# Editing an antibody Fv against a Nitrosomonadales TPR-domain protein

The target was a Nitrosomonadales protein described as an ancillary SecYEG translocon subunit/cell division coordinator CpoB TPR domain-containing protein, possibly represented here by a single domain.

Target sequence: MSAIASLQLANILAEEKNYEAALKLLEAPHDAGFEGLFSDLKGDVLVALGKKAEAKTAYENALLKLDMDGKYRSLTQQKLEALG

Starting Fv: VH: QVQLQQSGAELVRPGTSVKMSCKAAGYTFTKSQMGWIKQRPGHGLEWIGDINPDSGYVNYNEKFKVKATLTADTSSVTAYMQLSSLTSEDSAIYYCTREGKWSFEYWGQGTLVTVSA VL: DIVMTQSPSSLAMSVGQKVTLSCKSSQSLLWPSLKENELAWYQQKPGQSPKMLVYFASTRASGVPDRFIGSGSGTDFTLTISSVQAEDLADYFCQQSYTDSLTFGAGTKLELK

Predicted complex (target, then binder):
């Protein structure tokens, strides 16, 4: 399954509150170019699972991989700070 | 204002099971995790696990994964904990707590469980 | 699991005295990117449920008197009661949330002389 398709399916599963299945997809191997987006969504899913420490790690990894001026990076930073 | 009302004290025999309840009020039940804490006299506090009432997902302390079963019923706004195969080591006060971002912010009054032969 | 060690196990104090309670963790609780220590303090009065006093090692919870001062970083933390009141006689617990496997210290019992 392509990285885009996996990310789209993980979003759908998360919206349906099927967080364990979403996390499984997000932890599977994927194109390194998508790591920022995968890690960001993984953080959201981990928060929903109550795994706050793991969520912080996932958001930090997302921030390392997302474009500095991108809209997603700003949102990811806000989510990390909300955990702290 | 947040309120957590726990079920009454239990006197039970070894080898049996007990199920206790924690009825929530004053907040949106599905928006916060419900934690459970064990306190034995003289032994401090132990985190048992927590449940997301919306998804039913449970995080267990590995020490309690076989001992405890956490459930929640959104229609009755109640969280439950069942303890199985009871021994004297299970005699304790058990608290439910609504988990905040940073800590255990709101606590029920506790349910005393006494396991006696 | 992170082991939380509290000392002393108990102490007796007179009203008005300064009390310092120690909590040590088996590993650092400092989250470097947030500059945040994942440590909370709770008070439990006889016959009552625990009550949060401090989170993030030093941030006082709403409604907690100024005499309760949390401090420390990394592995060494203290809760100071600057002038003990009669109503402060309780058990005090520290708790880490640095990992998702939450753990508490064994507690310190504060008694009135």
């Amino acid at each position: 399954m392509s990285a885009i398709a996996s990310l789209q399916l993980a979003n759908i599963l998360a919206e349906e509150k099927n967080y364990e299945a979403a996390l499984k997809l997000l932890e599977a191997p994927h194109d390194a170019g998508f790591e920022g987006l995968f890690s960001d969504l993984k953080g959201d899913v981990l928060v929903a699972l109550g795994k706050k420490a793991e969520a912080k790690t996932a958001y930090e990894n997302a921030l390392l991989k997302l474009d500095m001026d991108g809209k997603y990076r700003s949102l990811t930073q806000q989510k990390l700070e909300a955990l702290g | 204002q947040v309120q957590l009302q726990q079920s009454g004290a239990e006197l039970v025999r070894p080898g049996t099971s007990v199920k206790m309840s924690c009825k929530a009020a004053g907040y949106t039940f599905t928006k916060s995790q419900m934690g459970w804490i064990k306190q034995r006299p003289g032994h401090g506090l132990e985190w048992i696990g927590d449940i997301n009432p919306d998804s039913g997902y449970v995080n267990y302390n590995e020490k309690f994964k076989v001992k405890a079963t956490l459930t929640a019923d959104t229609s009755s706004v109640t969280a439950y904990m069942q303890l199985s195969s009871l021994t004297s080591e299970d005699s304790a006060i058990y608290y439910c707590t609504r988990e905040g971002k940073w800590s255990f912010e709101y606590w029920g009054q506790g349910t005393l469980v006494t396991v006696s032969a | 699991d992170i082991v939380m060690t509290q000392s002393p196990s108990s102490l007796a104090m007179s009203v008005g005295q300064k009390v310092t309670l120690s909590c040590k963790s088996s590993q650092s609780l400092l989250w470097p990117s947030l500059k945040e220590n994942e440590l909370a303090w709770y008070q439990q009065k006889p016959g009552q449920s625990p009550k949060m006093l401090v989170y993030f090692a030093s941030t006082r919870a709403s409604g907690v008197p100024d005499r309760f001062i949390g401090s420390g970083s990394g592995t060494d933390f203290t809760l100071t009661i600057s002038s003990v009141q009669a109503e402060d006689l309780a058990d005090y617990f520290c708790q880490q949330s640095y990992t998702d496997s939450l753990t508490f210290g064994a507690g310190t019992k504060l008694e009135l002389k």

The site was largely helical. It ran from target K17 and Y19, across the A48–E54 turn, to K56, E60 and the chain end at G84. Numbering is sequential along each chain.

All structures and binding outcomes were computed, not measured. Each step edited the template, the best design so far, and was compared with it.

## Step 1: light-chain E36->K + F56->Y

The predicted annotation for E36->K + F56->Y was affinity-enhancing, and the pair entered the template. In CDR-L1, light-chain K36 gave up the glutamate's salt bridge to target K56 and its contact with G84. In CDR-L2, light-chain F56 had rested against target G84, whereas tyrosine, with its added hydroxyl, hydrogen-bonded to that backbone. The new bond may have outweighed the loss, but neither edit was tested alone.

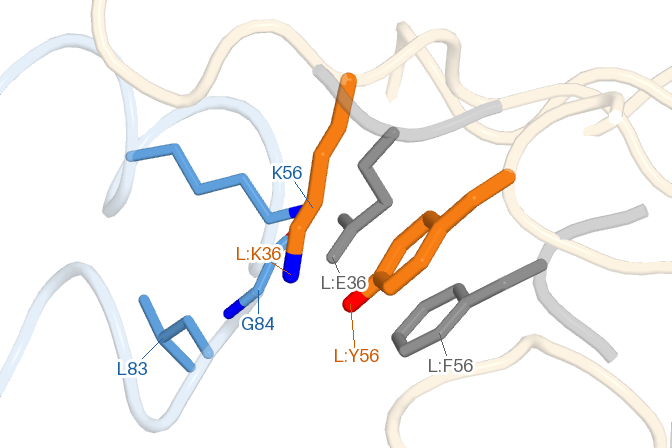
Light-chain E36->K + F56->Y near target K56, L83 and G84, with old side chains gray, new ones orange and target residues blue. Throughout, dashed lines are the polar contacts of just the one model drawn; some don't hold up in repeat predictions, and the text doesn't count them.

## Step 2: light-chain T59->N

Modelled engagement of the target by the T59->N variant persisted essentially unchanged, so the template stayed. Neither side chain at this CDR-L2 position made lasting contact with the target.

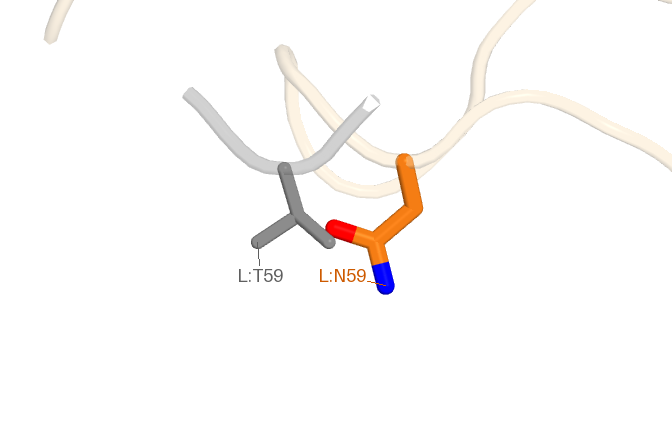
Light-chain T59->N, with no target residue close enough to draw.

## Step 3: heavy-chain D54->E + light-chain S33->F + L34->N

The predicted effect of these edits on binding was strongly detrimental, and they were dropped. In the template, heavy-chain D54 formed a salt bridge with target K17, light-chain S33 hydrogen-bonded to target E60, and light-chain L34 lay against target L80, E81 and G84. The variant could not be placed reliably, leaving its contacts unknown.

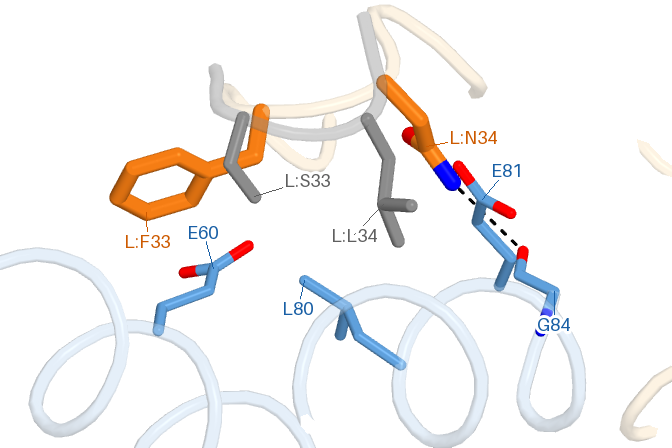
Light-chain S33->F + L34->N near target E60, L80, E81 and G84.

## Step 4: heavy-chain S55->T + light-chain S33->F

The computed annotation for S55->T + S33->F was affinity-reducing, and the template was retained. Heavy-chain T55, like serine, only grazed target A48. Light-chain F33 lay against target E60, L63 and L64 and bonded to E60 through its own backbone, having no hydroxyl to offer. Heavy-chain N52 lost its hydrogen bond to the target A48 backbone, which may have offset the added hydrophobic contact.

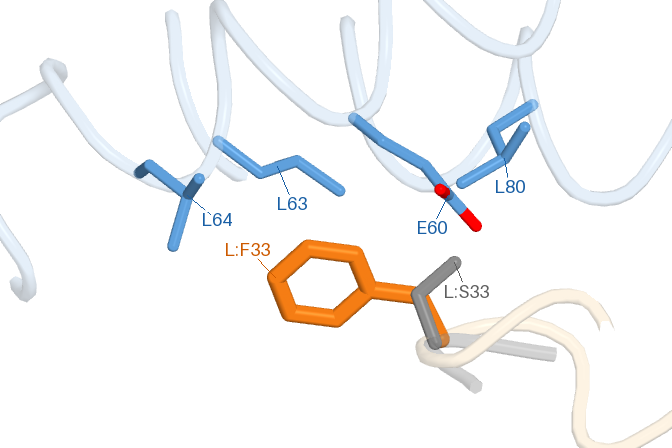
Light-chain S33->F near target E60, L63, L64 and L80.

## Step 5: light-chain S33->D + Y56->N + T99->K

Predicted engagement by this variant waned, and it was set aside. Light-chain D33 replaced a hydrogen bond to target E60 with a nearby like charge. The shorter light-chain N56 lost the bond to target G84, while light-chain position 99 only brushed target A53 before and after. Repulsion and the lost bonds were plausible causes.

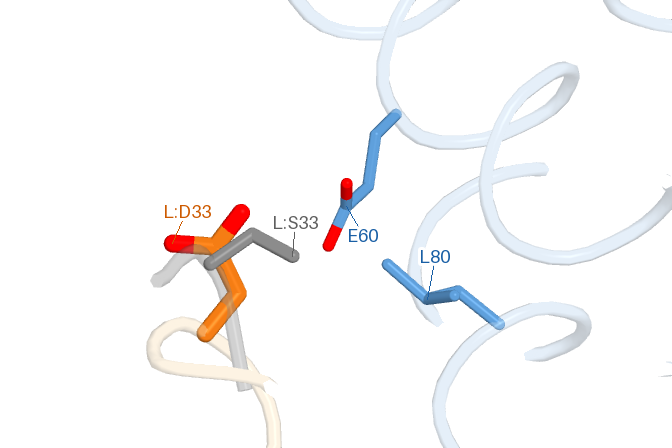
Light-chain S33->D near target E60 and L80.

## Step 6: light-chain S33->F

The modelled effect of S33->F alone on binding was strongly detrimental, and it was not kept. The serine's hydrogen bond to target E60 was removed, and no dependable binding geometry emerged. This template apparently accommodated the bulky ring poorly.

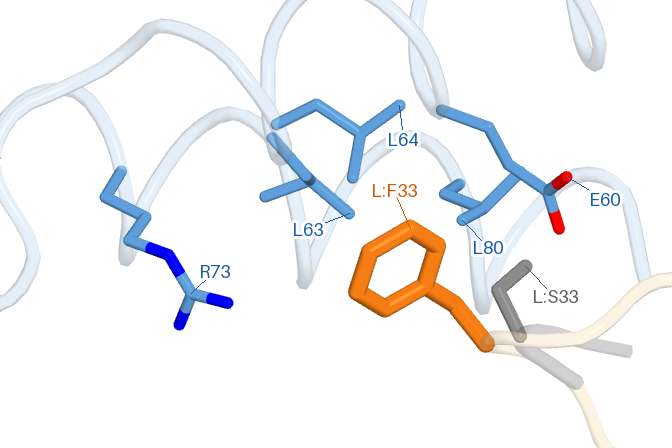
Light-chain S33->F near target E60, L63, L64, R73 and L80.

## Step 7: light-chain Y98->R

The predicted annotation for Y98->R was affinity-enhancing, and the variant became the template. Both tyrosine and arginine at this CDR-L3 position only skimmed target A53, so direct contacts did not explain the gain.

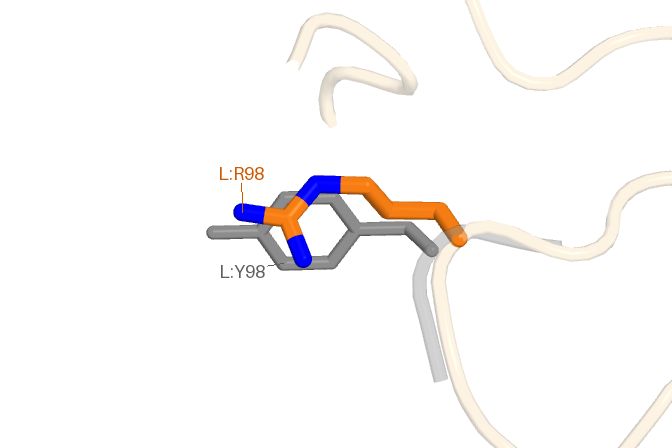
Light-chain Y98->R, with no target residue close enough to draw.

## Step 8: heavy-chain S55->T + V58->A + light-chain S33->F

Computed engagement by this variant intensified, and all three edits were carried forward. Heavy-chain T55 settled against target Y19, which serine had only grazed, while heavy-chain position 58 stayed out of contact. Light-chain F33 traded the bond to target E60 for contact with Q77, L80 and E81. Light-chain W31 now bonded to target E60 and reached L80 and L83, perhaps compensating.

Only heavy-chain A58 and light-chain R98 distinguished this design from that of step 4, so the phenylalanine's value appeared to depend on its surroundings.

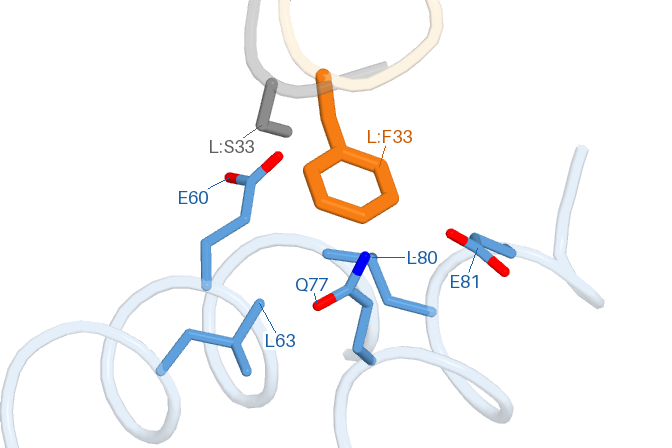
Light-chain S33->F near target E60, L63, Q77, L80 and E81.

## Step 9: heavy-chain E105->D

The predicted effect of E105->D on binding was about neutral, and the template stood. The edit shortened an acidic CDR-H3 side chain that had no persistent target contact in either form.

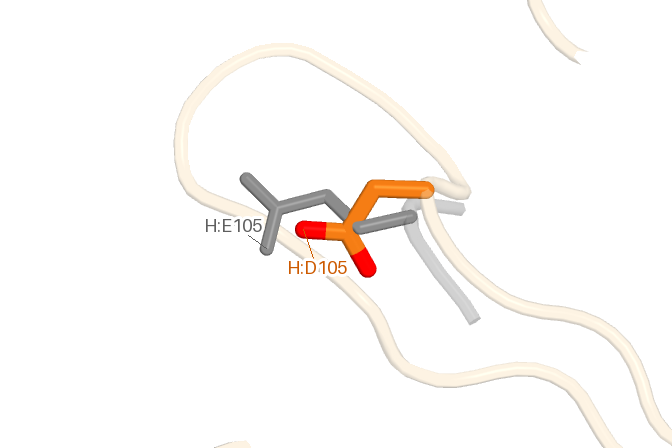
Heavy-chain E105->D, with no target residue close enough to draw.

## Step 10: heavy-chain N52->K + light-chain D100->Y

The modelled annotation for N52->K + D100->Y was strongly affinity-reducing, and both were discarded. Heavy-chain K52 kept the bond to the target A48 backbone and added contact with G50. Light-chain D100 had hydrogen-bonded to the backbone of target K52, A53 and E54, whereas tyrosine merely leaned on A53. The binder shifted, and heavy-chain D54 lost its salt bridge to target K17.

A small carboxylate suits exposed backbone NH groups at the start of a helix. Losing that fit probably mattered, although the edits were not separated.

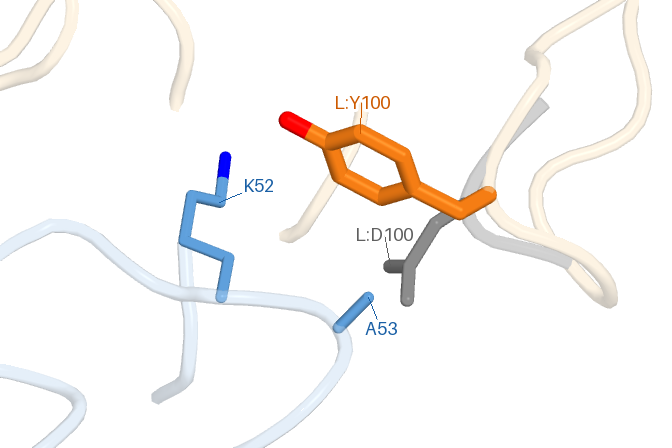
Light-chain D100->Y near target K52 and A53, with the old binder laid onto the new pose.

## Step 11: light-chain T59->N + A61->H

Predicted engagement by the T59->N + A61->H variant remained much the same, and neither edit was adopted. Both CDR-L2 positions lacked stable target contacts before and after.

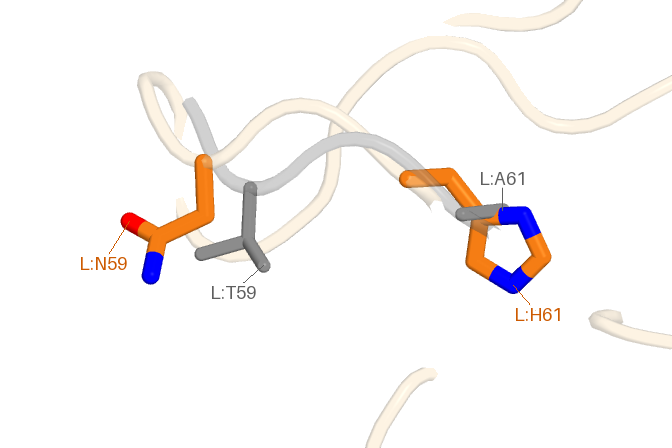
Light-chain T59->N + A61->H, with no target residue close enough to draw.

## Step 12: light-chain R98->Y

The computed effect of R98->Y on binding was strongly detrimental, so arginine stayed. Restoring tyrosine removed a like charge near target K56 and left slight contact with A53. Elsewhere, heavy-chain D54 lost target K17, and light-chain W31 lost its bond to target E60 and contact with L80, although the heavy chain gained other contacts. Together with step 7, this suggested that arginine acted indirectly, perhaps by positioning the loops.

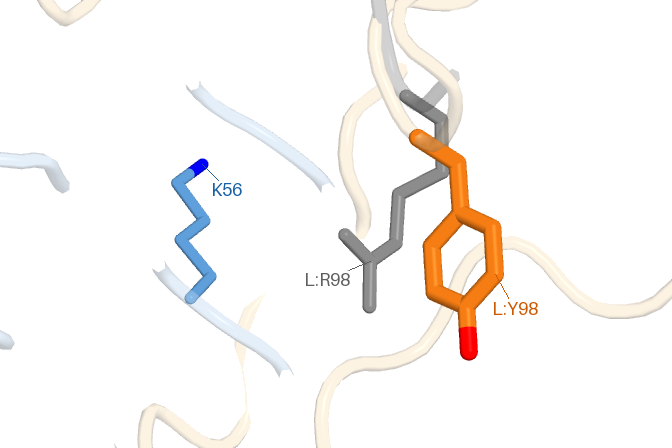
Light-chain R98->Y near target K56.

## Step 13: light-chain L34->N + E38->P

The predicted annotation for L34->N + E38->P was affinity-enhancing, and the pair joined the template. Light-chain L34 had rested on target E81 and G84, whereas the asparagine amide could hydrogen-bond to the G84 backbone. Light-chain P38 gave up a salt bridge to target K56.

The binder shifted, with heavy-chain T55 bonding to the target A48 backbone and heavy-chain Q33 pressing against target G50. The contacts lost in step 12 were lost here too, so they were apparently dispensable in this arrangement. Neither edit could be credited separately.

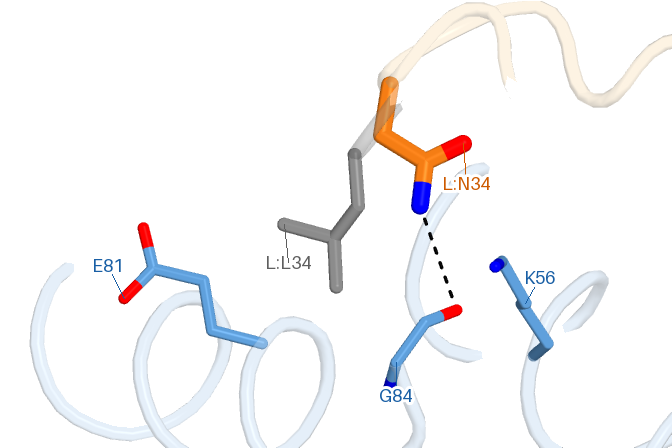
Light-chain L34->N near target K56, E81 and G84.

## Step 14: heavy-chain Y57->L + light-chain P32->V

Modelled engagement by the Y57->L + P32->V variant was roughly unchanged, and the template was kept. Heavy-chain Y57 had covered target Y19, E20 and L49, but leucine reached only Y19. Light-chain V32 made less contact with target E60 than proline had, and heavy-chain Q33 and N52 lost bonds to the target backbone. The contacts did not explain why these losses were tolerated.

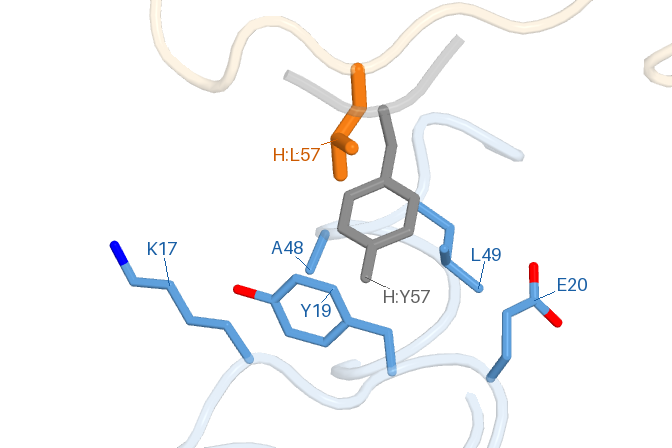
Heavy-chain Y57->L near target K17, Y19, E20, A48 and L49.

## Step 15: heavy-chain T55->M + W102->Q + light-chain W31->Y

The predicted effect of these edits on binding was strongly detrimental, and none was kept. Heavy-chain W102 had spanned target K52, A53, K56 and L83 and bonded to the L83 and G84 backbone, while glutamine scarcely reached K56. Heavy-chain M55 retained target Y19 but lost the bond to A48. Light-chain Y31 contacted only K56 of the target, where tryptophan had also covered A53 and E60. Losing the broad indole surfaces was a likely contributor.

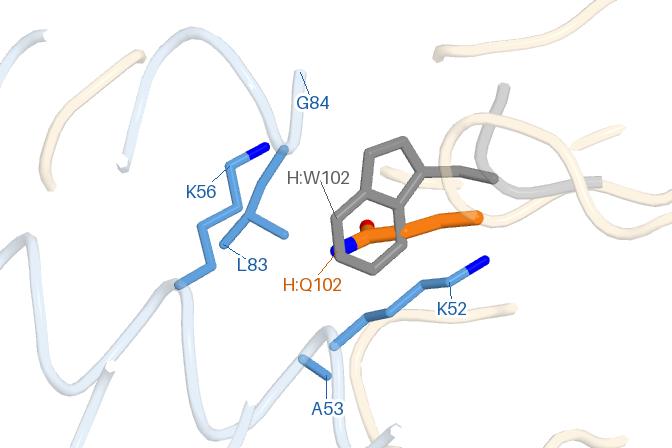
Heavy-chain W102->Q near target K52, A53, K56, L83 and G84.

## Step 16: light-chain F33->H

The computed annotation for F33->H was affinity-reducing, and phenylalanine remained. Light-chain F33 had lain across target E60, L63 and L64. Histidine bonded to E60 and contacted K56 and L80 instead, while light-chain W31 lost target A53 and light-chain P32 lost target E60. In this template, covering L63 and L64 seemed more valuable than the added hydrogen bond.

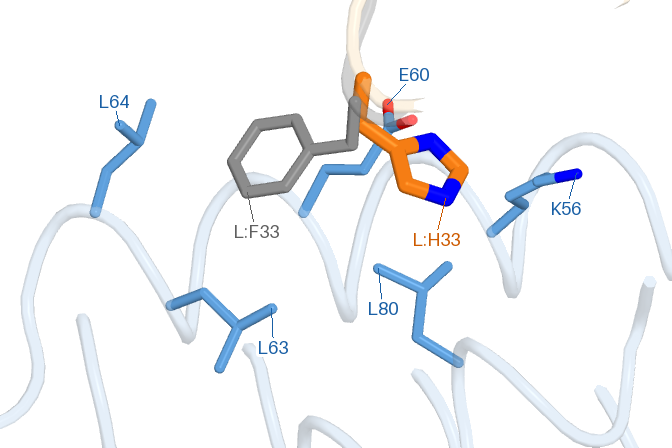
Light-chain F33->H near target K56, E60, L63, L64 and L80.

## Final design

The best design came from step 13, with a confidently modelled interface and predicted binding far better than at the start. It carried heavy-chain S55->T + V58->A and light-chain S33->F + L34->N + E36->K + E38->P + F56->Y + Y98->R.

Final Fv: VH: QVQLQQSGAELVRPGTSVKMSCKAAGYTFTKSQMGWIKQRPGHGLEWIGDINPDTGYANYNEKFKVKATLTADTSSVTAYMQLSSLTSEDSAIYYCTREGKWSFEYWGQGTLVTVSA VL: DIVMTQSPSSLAMSVGQKVTLSCKSSQSLLWPFNKKNPLAWYQQKPGQSPKMLVYYASTRASGVPDRFIGSGSGTDFTLTISSVQAEDLADYFCQQSRTDSLTFGAGTKLELK

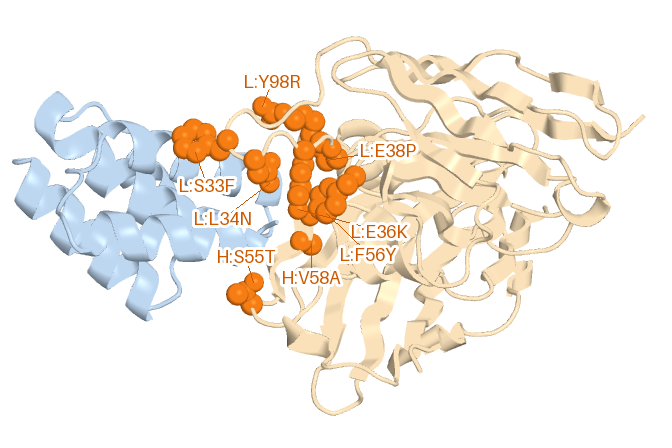
The final complex, with the target pale blue, the binder pale orange and side chains differing from the start as orange spheres.

## What the predictions favored

The predictions favored compact polar side chains that bonded to exposed target backbone. Heavy-chain Q33, N52, T55 and N59 served target V47–G50, light-chain D100 served target K52–E54, and light-chain N34 served target G84. Heavy-chain E99 added a salt bridge to target K52, but the starting bridges to K17 and K56 proved expendable.

Large aromatics supplied the broad contacts, with heavy-chain W102 and light-chain W31 around target A53 and K56. Light-chain F33 suited target L63 and L64, but was favored only alongside other edits. Light-chain R98 was preferred to tyrosine despite little direct contact.

Changes to avoid, each seen only in combination, were an acid beside target E60, a bulky ring replacing light-chain D100, and smaller side chains replacing those tryptophans. Edits at heavy-chain 105 and light-chain 59 and 61 offered no predicted gain.